Our target is a DUF2442 domain-containing protein from Sphingomonadaceae, and the sequence used is: MARTQQTFVNDKDSPIYISVEIRPECFELEPGEKLTLIWNAAEDGDAAQVNFINDRELVVWPEGDLDGMQFLINGEPARDRSWDFKHK

Our binder is a nanobody, which starts out as: EVQLVESGGGVVQPGGSLRLSCAASGFAISSDSMYWYRQAAGIERELIAIINILIRLAYVDSVKGRFTISRDNSENTMYLQMNSLRAEDTGLYYCAKYSQDEETRRYEVIWGQGTLVTVSS

The two are predicted to dock like this:
Amino acid sequence: MARTQQTFVNDKDSPIYISVEIRPECFELEPGEKLTLIWNAAEDGDAAQVNFINDRELVVWPEGDLDGMQFLINGEPARDRSWDFKHK
Amino acid sequence: EVQLVESGGGVVQPGGSLRLSCAASGFAISSDSMYWYRQAAGIERELIAIINILIRLAYVDSVKGRFTISRDNSENTMYLQMNSLRAEDTGLYYCAKYSQDEETRRYEVIWGQGTLVTVSS
Repeated sequence: MARTQQTFVNDKDSPIYISVEIRPECFELEPGEKLTLIWNAAEDGDAAQVNFINDRELVVWPEGDLDGMQFLINGEPARDRSWDFKHK
Repeated sequence: EVQLVESGGGVVQPGGSLRLSCAASGFAISSDSMYWYRQAAGIERELIAIINILIRLAYVDSVKGRFTISRDNSENTMYLQMNSLRAEDTGLYYCAKYSQDEETRRYEVIWGQGTLVTVSS
């Protein structure tokens, strides 16, 4: 496994949603915001699969060890910005 | 043994409705994200709907507003309510879940057998 980082940028003029499957986290990014995922990725292939399910929603399937994943928005810890955290 | 069994497909007219079922066994449906895919002739399977473990829903634009995914935890069954059906909705519909291989940590997809939906005038 390798420590991996992937950043997604909302360069649209409205919010987008990024779901992290199979984990529960889902992040709403305002225009200009960046979401960074940090995890121990599986090797010898894609670190994640990614699908725009629609014009506003991106689904990411990181592969590897999903325990201890870190989430940053604009470089700052962002777990508390996830939909599931807000609806505790 | 994890198993998914789809049912509820059939022949309907354009504008009609169908409800598909995905009966799960070998795991609790509430503990995983679940997915609906469809496959038209000559096309690869495509993801059309997601329900995650916290019941957040996502849909492709072509079905949004017409299809509704839901689940019944007491019956261990996921549903796809399909309204305002169109000819382009014709295809084989699959439910799916992902699991991780213990050694490689790659995802494996567990598929049902599929249920056929035909929308024709």

Residues are numbered sequentially along each chain, without an antibody numbering scheme. Every structure and outcome here is computed, and none has been checked by experiment.

Let's walk across the site. The target's strands present a hydrophobic patch of I53, V59 and W61, along with the acidic E21 and E57. The nanobody covers that patch with Y35, L47, I50 and Y98. Its CDR2 extends toward target P24, C26 and W83, while its CDR3 meets the acid-rich target loops A42 to D46 and E63 to G64. Each round makes a swap in the current lead, the best design so far, and is judged against it.

We begin in CDR3 with R106T, which ranks far worse than the starting design. The arginine rests against target A42 and G45, hydrogen-bonds to the backbone of E43, D44 and D46, and forms a salt bridge with E63. Threonine only grazes E63. Binder R105 picks up a salt bridge to target D65, but apparently that cannot replace a long, positive side chain reaching into this acidic loop.

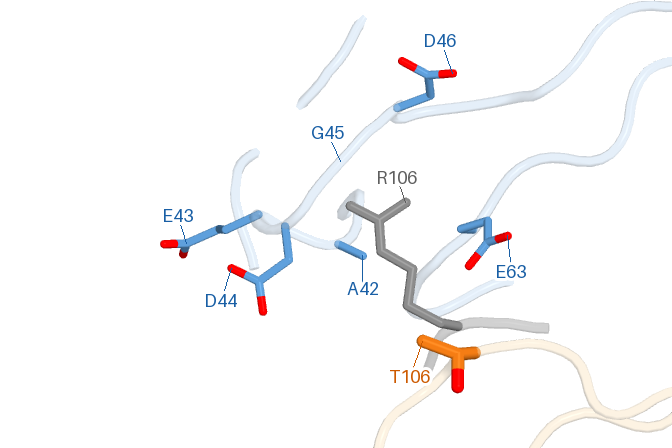
R106T, with the old side chain in gray, the new one in orange, and target A42 to D46 and E63 in blue. Throughout, dashed lines are the polar contacts of just the one model drawn; the text follows the consensus of the predictions, so the two can differ.

Round two tries A58S in CDR2, and it comes out ahead in the prediction. Alanine sits against target I53, whereas serine offers a hydrogen bond to target E57. A small hydroxyl plausibly suits this border between hydrophobic and acidic surface, adding a polar contact with little extra bulk. The A58S variant becomes the current lead.

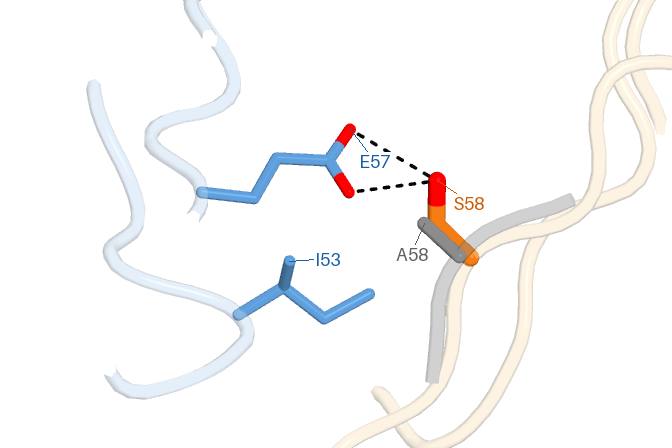
A58S beside target I53 and E57.

Back in CDR3, R106N is expected to reduce affinity. Asparagine makes only glancing contact with target A42, D44 and E63, giving up the arginine's backbone hydrogen bonds and salt bridge. An amide can donate hydrogen bonds, but like threonine it is neutral and probably too short to do so here. We keep R106.

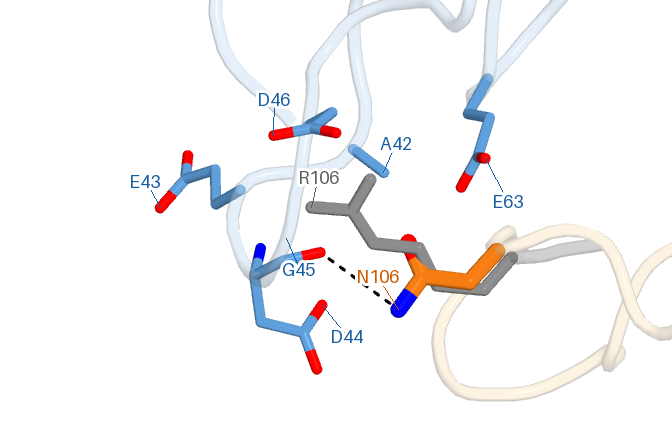
R106N with the target loop A42 to D46 and E63.

Round four, R56G in CDR2, comes out far behind in the prediction. In the current lead, R56 lies against target C26 and W83, hydrogen-bonds to S19 and pairs with the charge of E57. With glycine, the nanobody cannot be placed reliably on the target, so we have no new contacts to read. Losing the whole side chain is the likely cause, and a more flexible backbone may contribute.

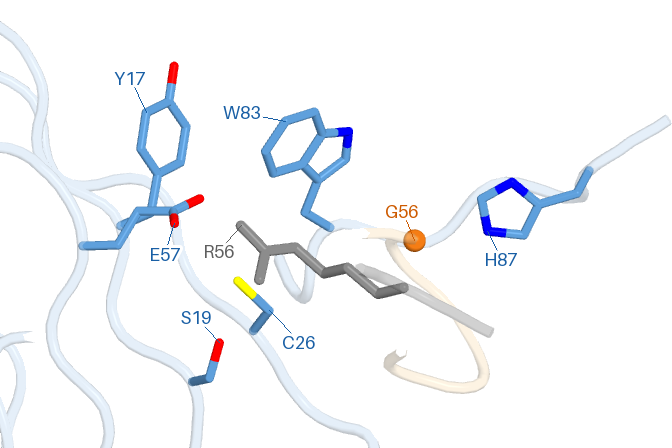
R56G among target S19, C26, E57 and W83.

Next is S33K in CDR1, which is expected to hurt a great deal. Serine hydrogen-bonds to target E21. Lysine makes a salt bridge with that glutamate, touches P24 and bonds to the backbone of R23, which sounds attractive. But look at the neighbors. Although some gain packing, binder Y35 loses its hydrogen bond to target W61, binder L47 comes off that tryptophan, and binder L54 leaves target P24. The longer side chain seems to win its own contacts by disturbing the surrounding fit.

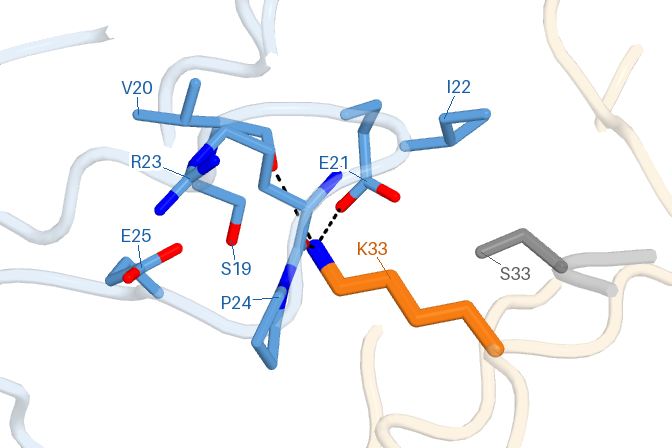
S33K along target S19 to E25, including E21, R23 and P24.

In round six, the CDR3 swap R105K ranks about the same as the current lead. Both side chains lean on target M1 and G64, and the hydrogen bond to G64 runs from backbone to backbone, so it survives. Nothing here appears to need arginine's particular head group. With no gain, R105 stays.

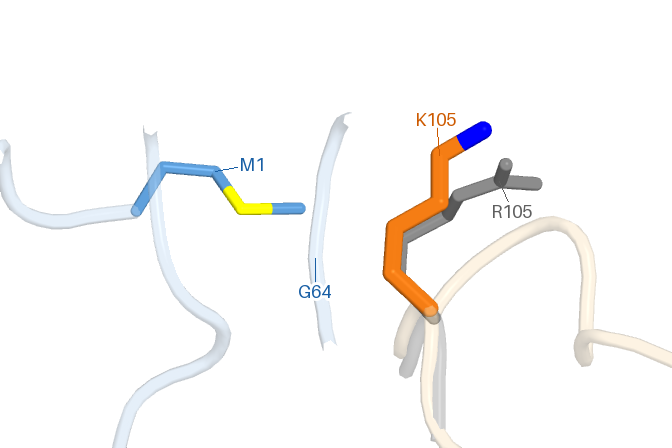
R105K next to target M1 and G64.

We return to CDR1 for S33R, and it ranks far worse. Where serine had its hydrogen bond to target E21, arginine yields no dependable model of the complex. Both long, positive residues have now fared badly here, which suggests that fitting the space matters more than matching the glutamate's charge.

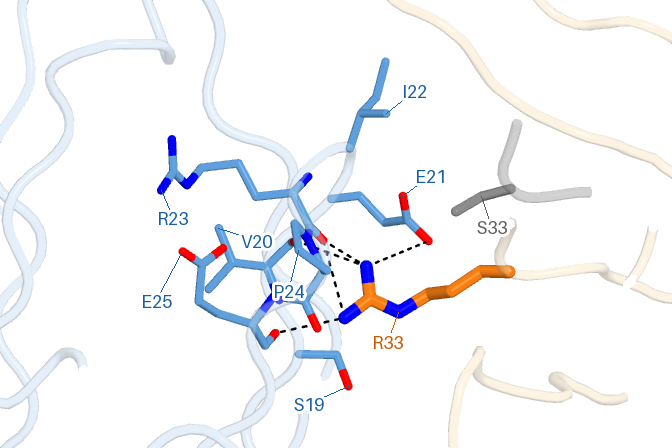
S33R along the target stretch S19 to E25.

Round eight brings R56M in CDR2, which is expected to reduce affinity. Methionine still touches target C26, but the contact with W83, the hydrogen bond to S19 and the salt bridge to E57 all go. A bond gained between binder Y107 and the backbone of target E21 does not make up the difference. The setback is milder than with glycine, perhaps because methionine imitates part of arginine's stalk.

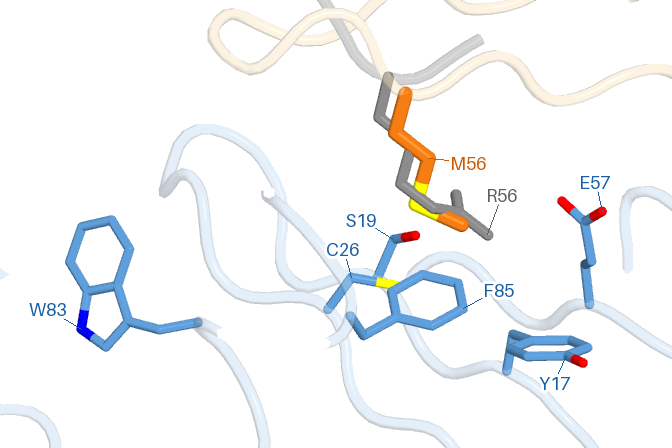
R56M with target S19, C26, E57 and W83.

Now take Y35R in CDR1. It falls far behind in the prediction. The tyrosine lies against target W61 and hydrogen-bonds to both W61 and E21, while the arginine variant has no trustworthy bound arrangement. We can only infer that a flexible, charged chain is a poor substitute for a ring beside this tryptophan, even with a glutamate nearby.

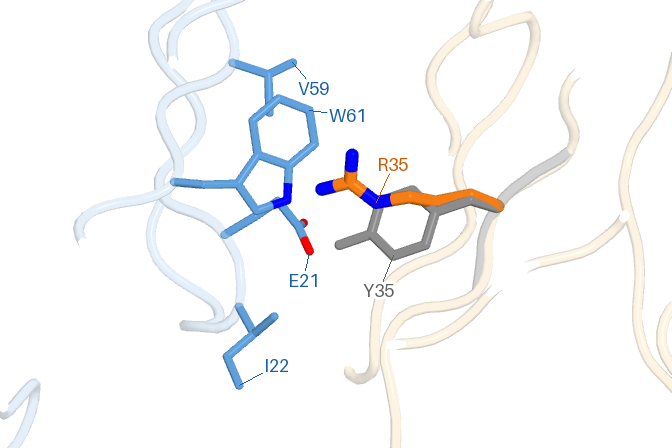
Y35R laid onto the earlier design's pose, with target E21, I22, V59 and W61.

At the same position, Y35V ranks worse than the current lead. Valine scarcely reaches target W61 and has no hydroxyl for E21. Binder L47 also loses contact with W61, although binder Y107 gains a bond to the E21 backbone. Hydrophobic character alone seems insufficient, and together these swaps point to a need for tyrosine's broad ring and polar tip.

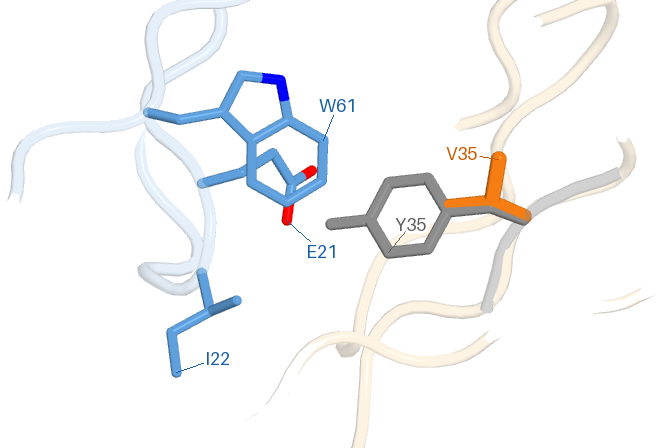
Y35V facing target E21, I22 and W61.

Round eleven is Y98R in CDR3, and it is expected to enhance affinity. Tyrosine contacts target W61; arginine keeps that contact and extends to I22. Around it, new packing appears between binder Y35 and target E21, and between binder Y107 and target L66. Binder R106 trades its salt bridge with target E63 for packing, while Y35 loses its hydrogen bond to W61 and binder R105 leaves target M1. Arginine's reach and the acidic surroundings may explain the net gain, though R98 itself forms no salt bridge. The current lead now carries A58S+Y98R.

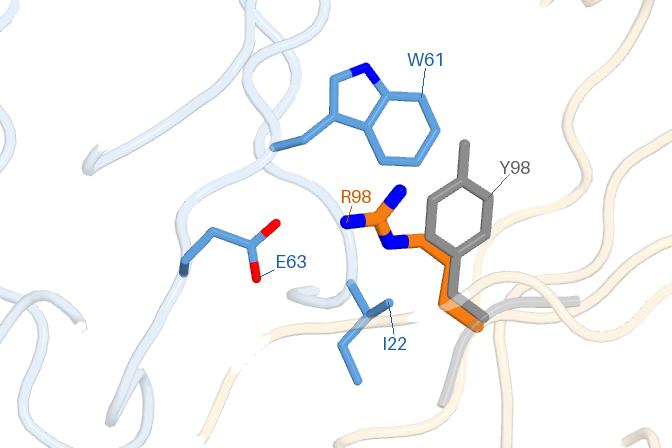
Y98R with target I22, W61 and E63.

Further along CDR3, Y107D ranks far worse. The tyrosine nestles against target I22 and L66, and its backbone hydrogen-bonds to E63. With aspartate, the prediction settles on no convincing complex. Presumably the swap is costly in two ways, removing a ring from hydrophobic neighbors and bringing negative charge to an already acidic surface.

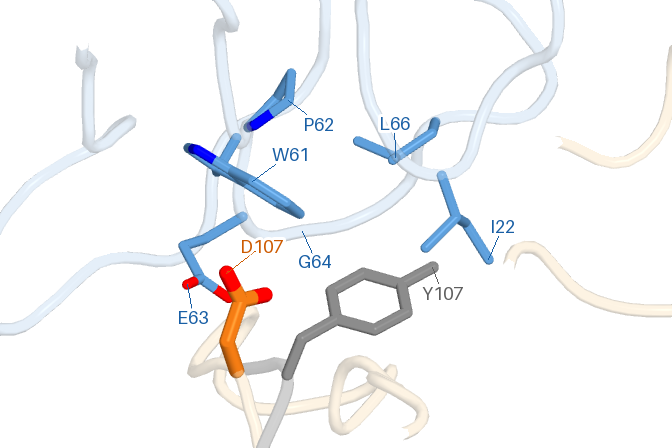
Y107D laid onto the earlier design's pose, with target I22, W61 to G64, and L66.

Round thirteen tests R56W in CDR2, which is expected to hurt. Tryptophan fits against target Y17, C26 and W83 and even hydrogen-bonds to E57. It lacks arginine's salt bridge and the bond to S19, however, and binder Y35 loses its packing against target E21. Since glycine, methionine and tryptophan all trail arginine, the charged tip probably supplies something that bulk cannot.

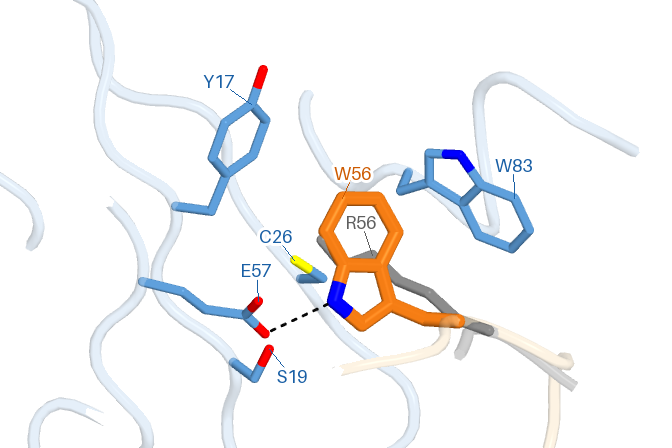
R56W among target Y17, S19, C26, E57 and W83.

Also in CDR2, Y59V comes out far behind in the prediction. This position hydrogen-bonds to target N54 through its backbone, and valine keeps that bond, so the local contacts don't explain the result. Elsewhere, binder Y35, R98 and Y107 lose packing against target E21, I22 and L66, respectively, while other contacts return, including the salt bridge from binder R106 to target E63. The tyrosine might support the nanobody's own shape, but that is conjecture.

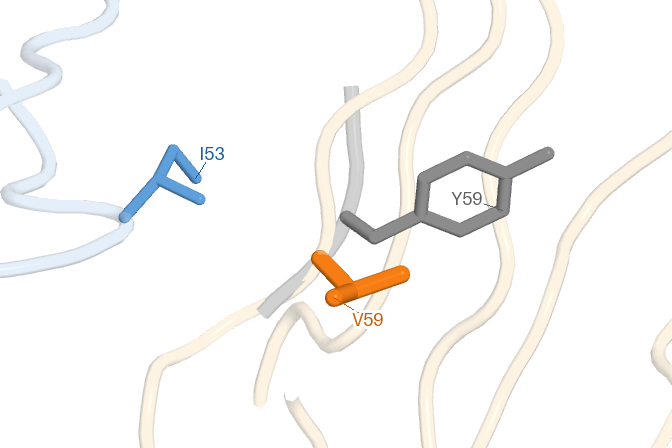
Y59V near target I53.

Round fifteen, L54K in CDR2, ranks better. Leucine and lysine both rest against target P24 and D84, so the contacts alone give no reason. One plausible reading is that lysine's hydrocarbon chain preserves the packing while its positive end suits the nearby aspartate, even without a modelled salt bridge. L54K joins the current lead.

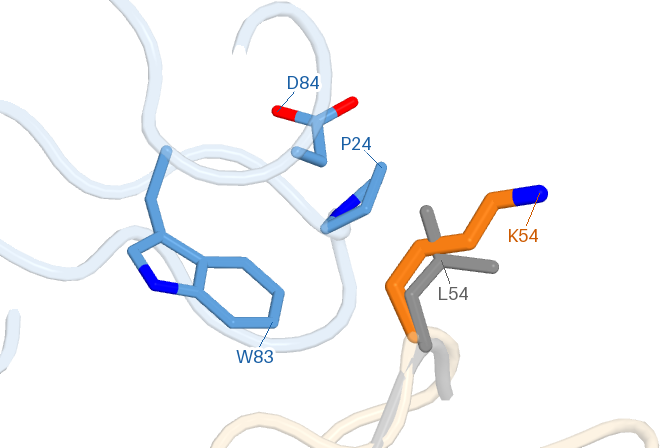
L54K with target P24, W83 and D84.

Then comes I50R in CDR2, which is expected to reduce affinity sharply. Isoleucine covers target I53 and V59. Arginine keeps V59, leaves I53, hydrogen-bonds to S19 and forms salt bridges with E21 and E57. Binder R98 and R106 gain polar contacts too, yet binder L47, R98 and Y107 lose their packing against target W61, I22 and L66, respectively. As with S33K, new charge pairs apparently cannot pay for a disrupted hydrophobic fit. We keep I50.

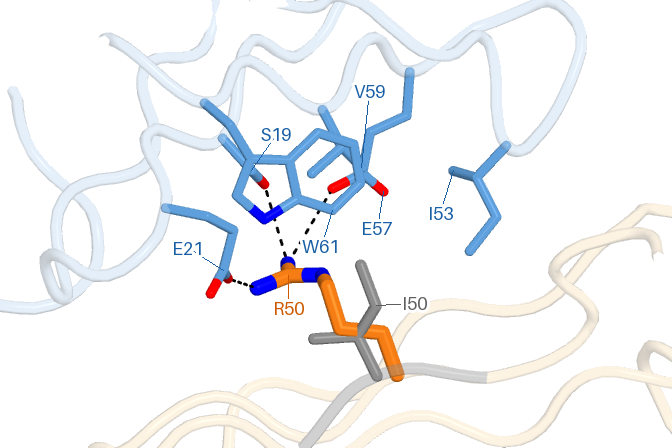
I50R among target S19, E21, I53, E57, V59 and W61.

The best design in the series is therefore L54K+A58S+Y98R. It ranks far better than the start, and its interface is predicted with confidence. Its sequence is: EVQLVESGGGVVQPGGSLRLSCAASGFAISSDSMYWYRQAAGIERELIAIINIKIRLSYVDSVKGRFTISRDNSENTMYLQMNSLRAEDTGLYYCAKRSQDEETRRYEVIWGQGTLVTVSS

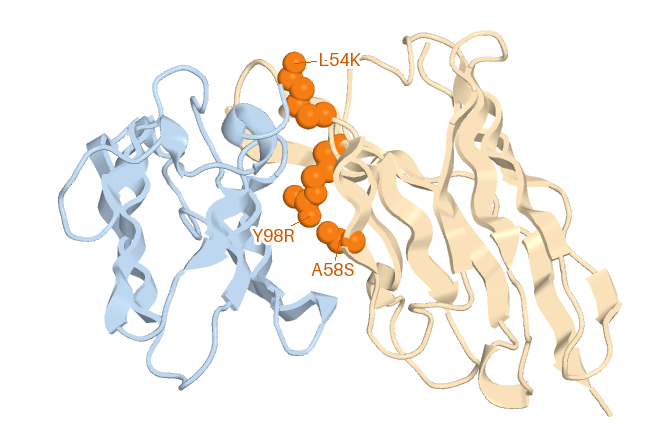
The whole final complex, with the target in pale blue, the binder in pale orange, and binder K54, S58 and R98 as orange spheres.

So what does this target want from a binder? Over its I53, V59 and W61 patch, the predictions favor hydrophobic cover from binder L47 and I50, with tyrosine at 35 linking target W61 and E21, and a small serine at 33 bonding to that same glutamate. In CDR3, they favor tyrosine at 107 against target I22 and L66, arginine at 98 spanning I22 and W61, and arginine at 106 reaching the backbone of the acidic loop. Binder position 105 accepts lysine or arginine. In CDR2, they favor arginine at 56 and serine at 58 around target E57, lysine at 54 beside target D84, and keeping tyrosine at 59.

The predictions disfavor shortening or neutralizing binder R56 and R106, giving up the tyrosines at 35, 59 and 107, and putting long, positive side chains at 33, 35 or 50. On this acidic surface, added positive charge is expected to help where it preserves the packing around it.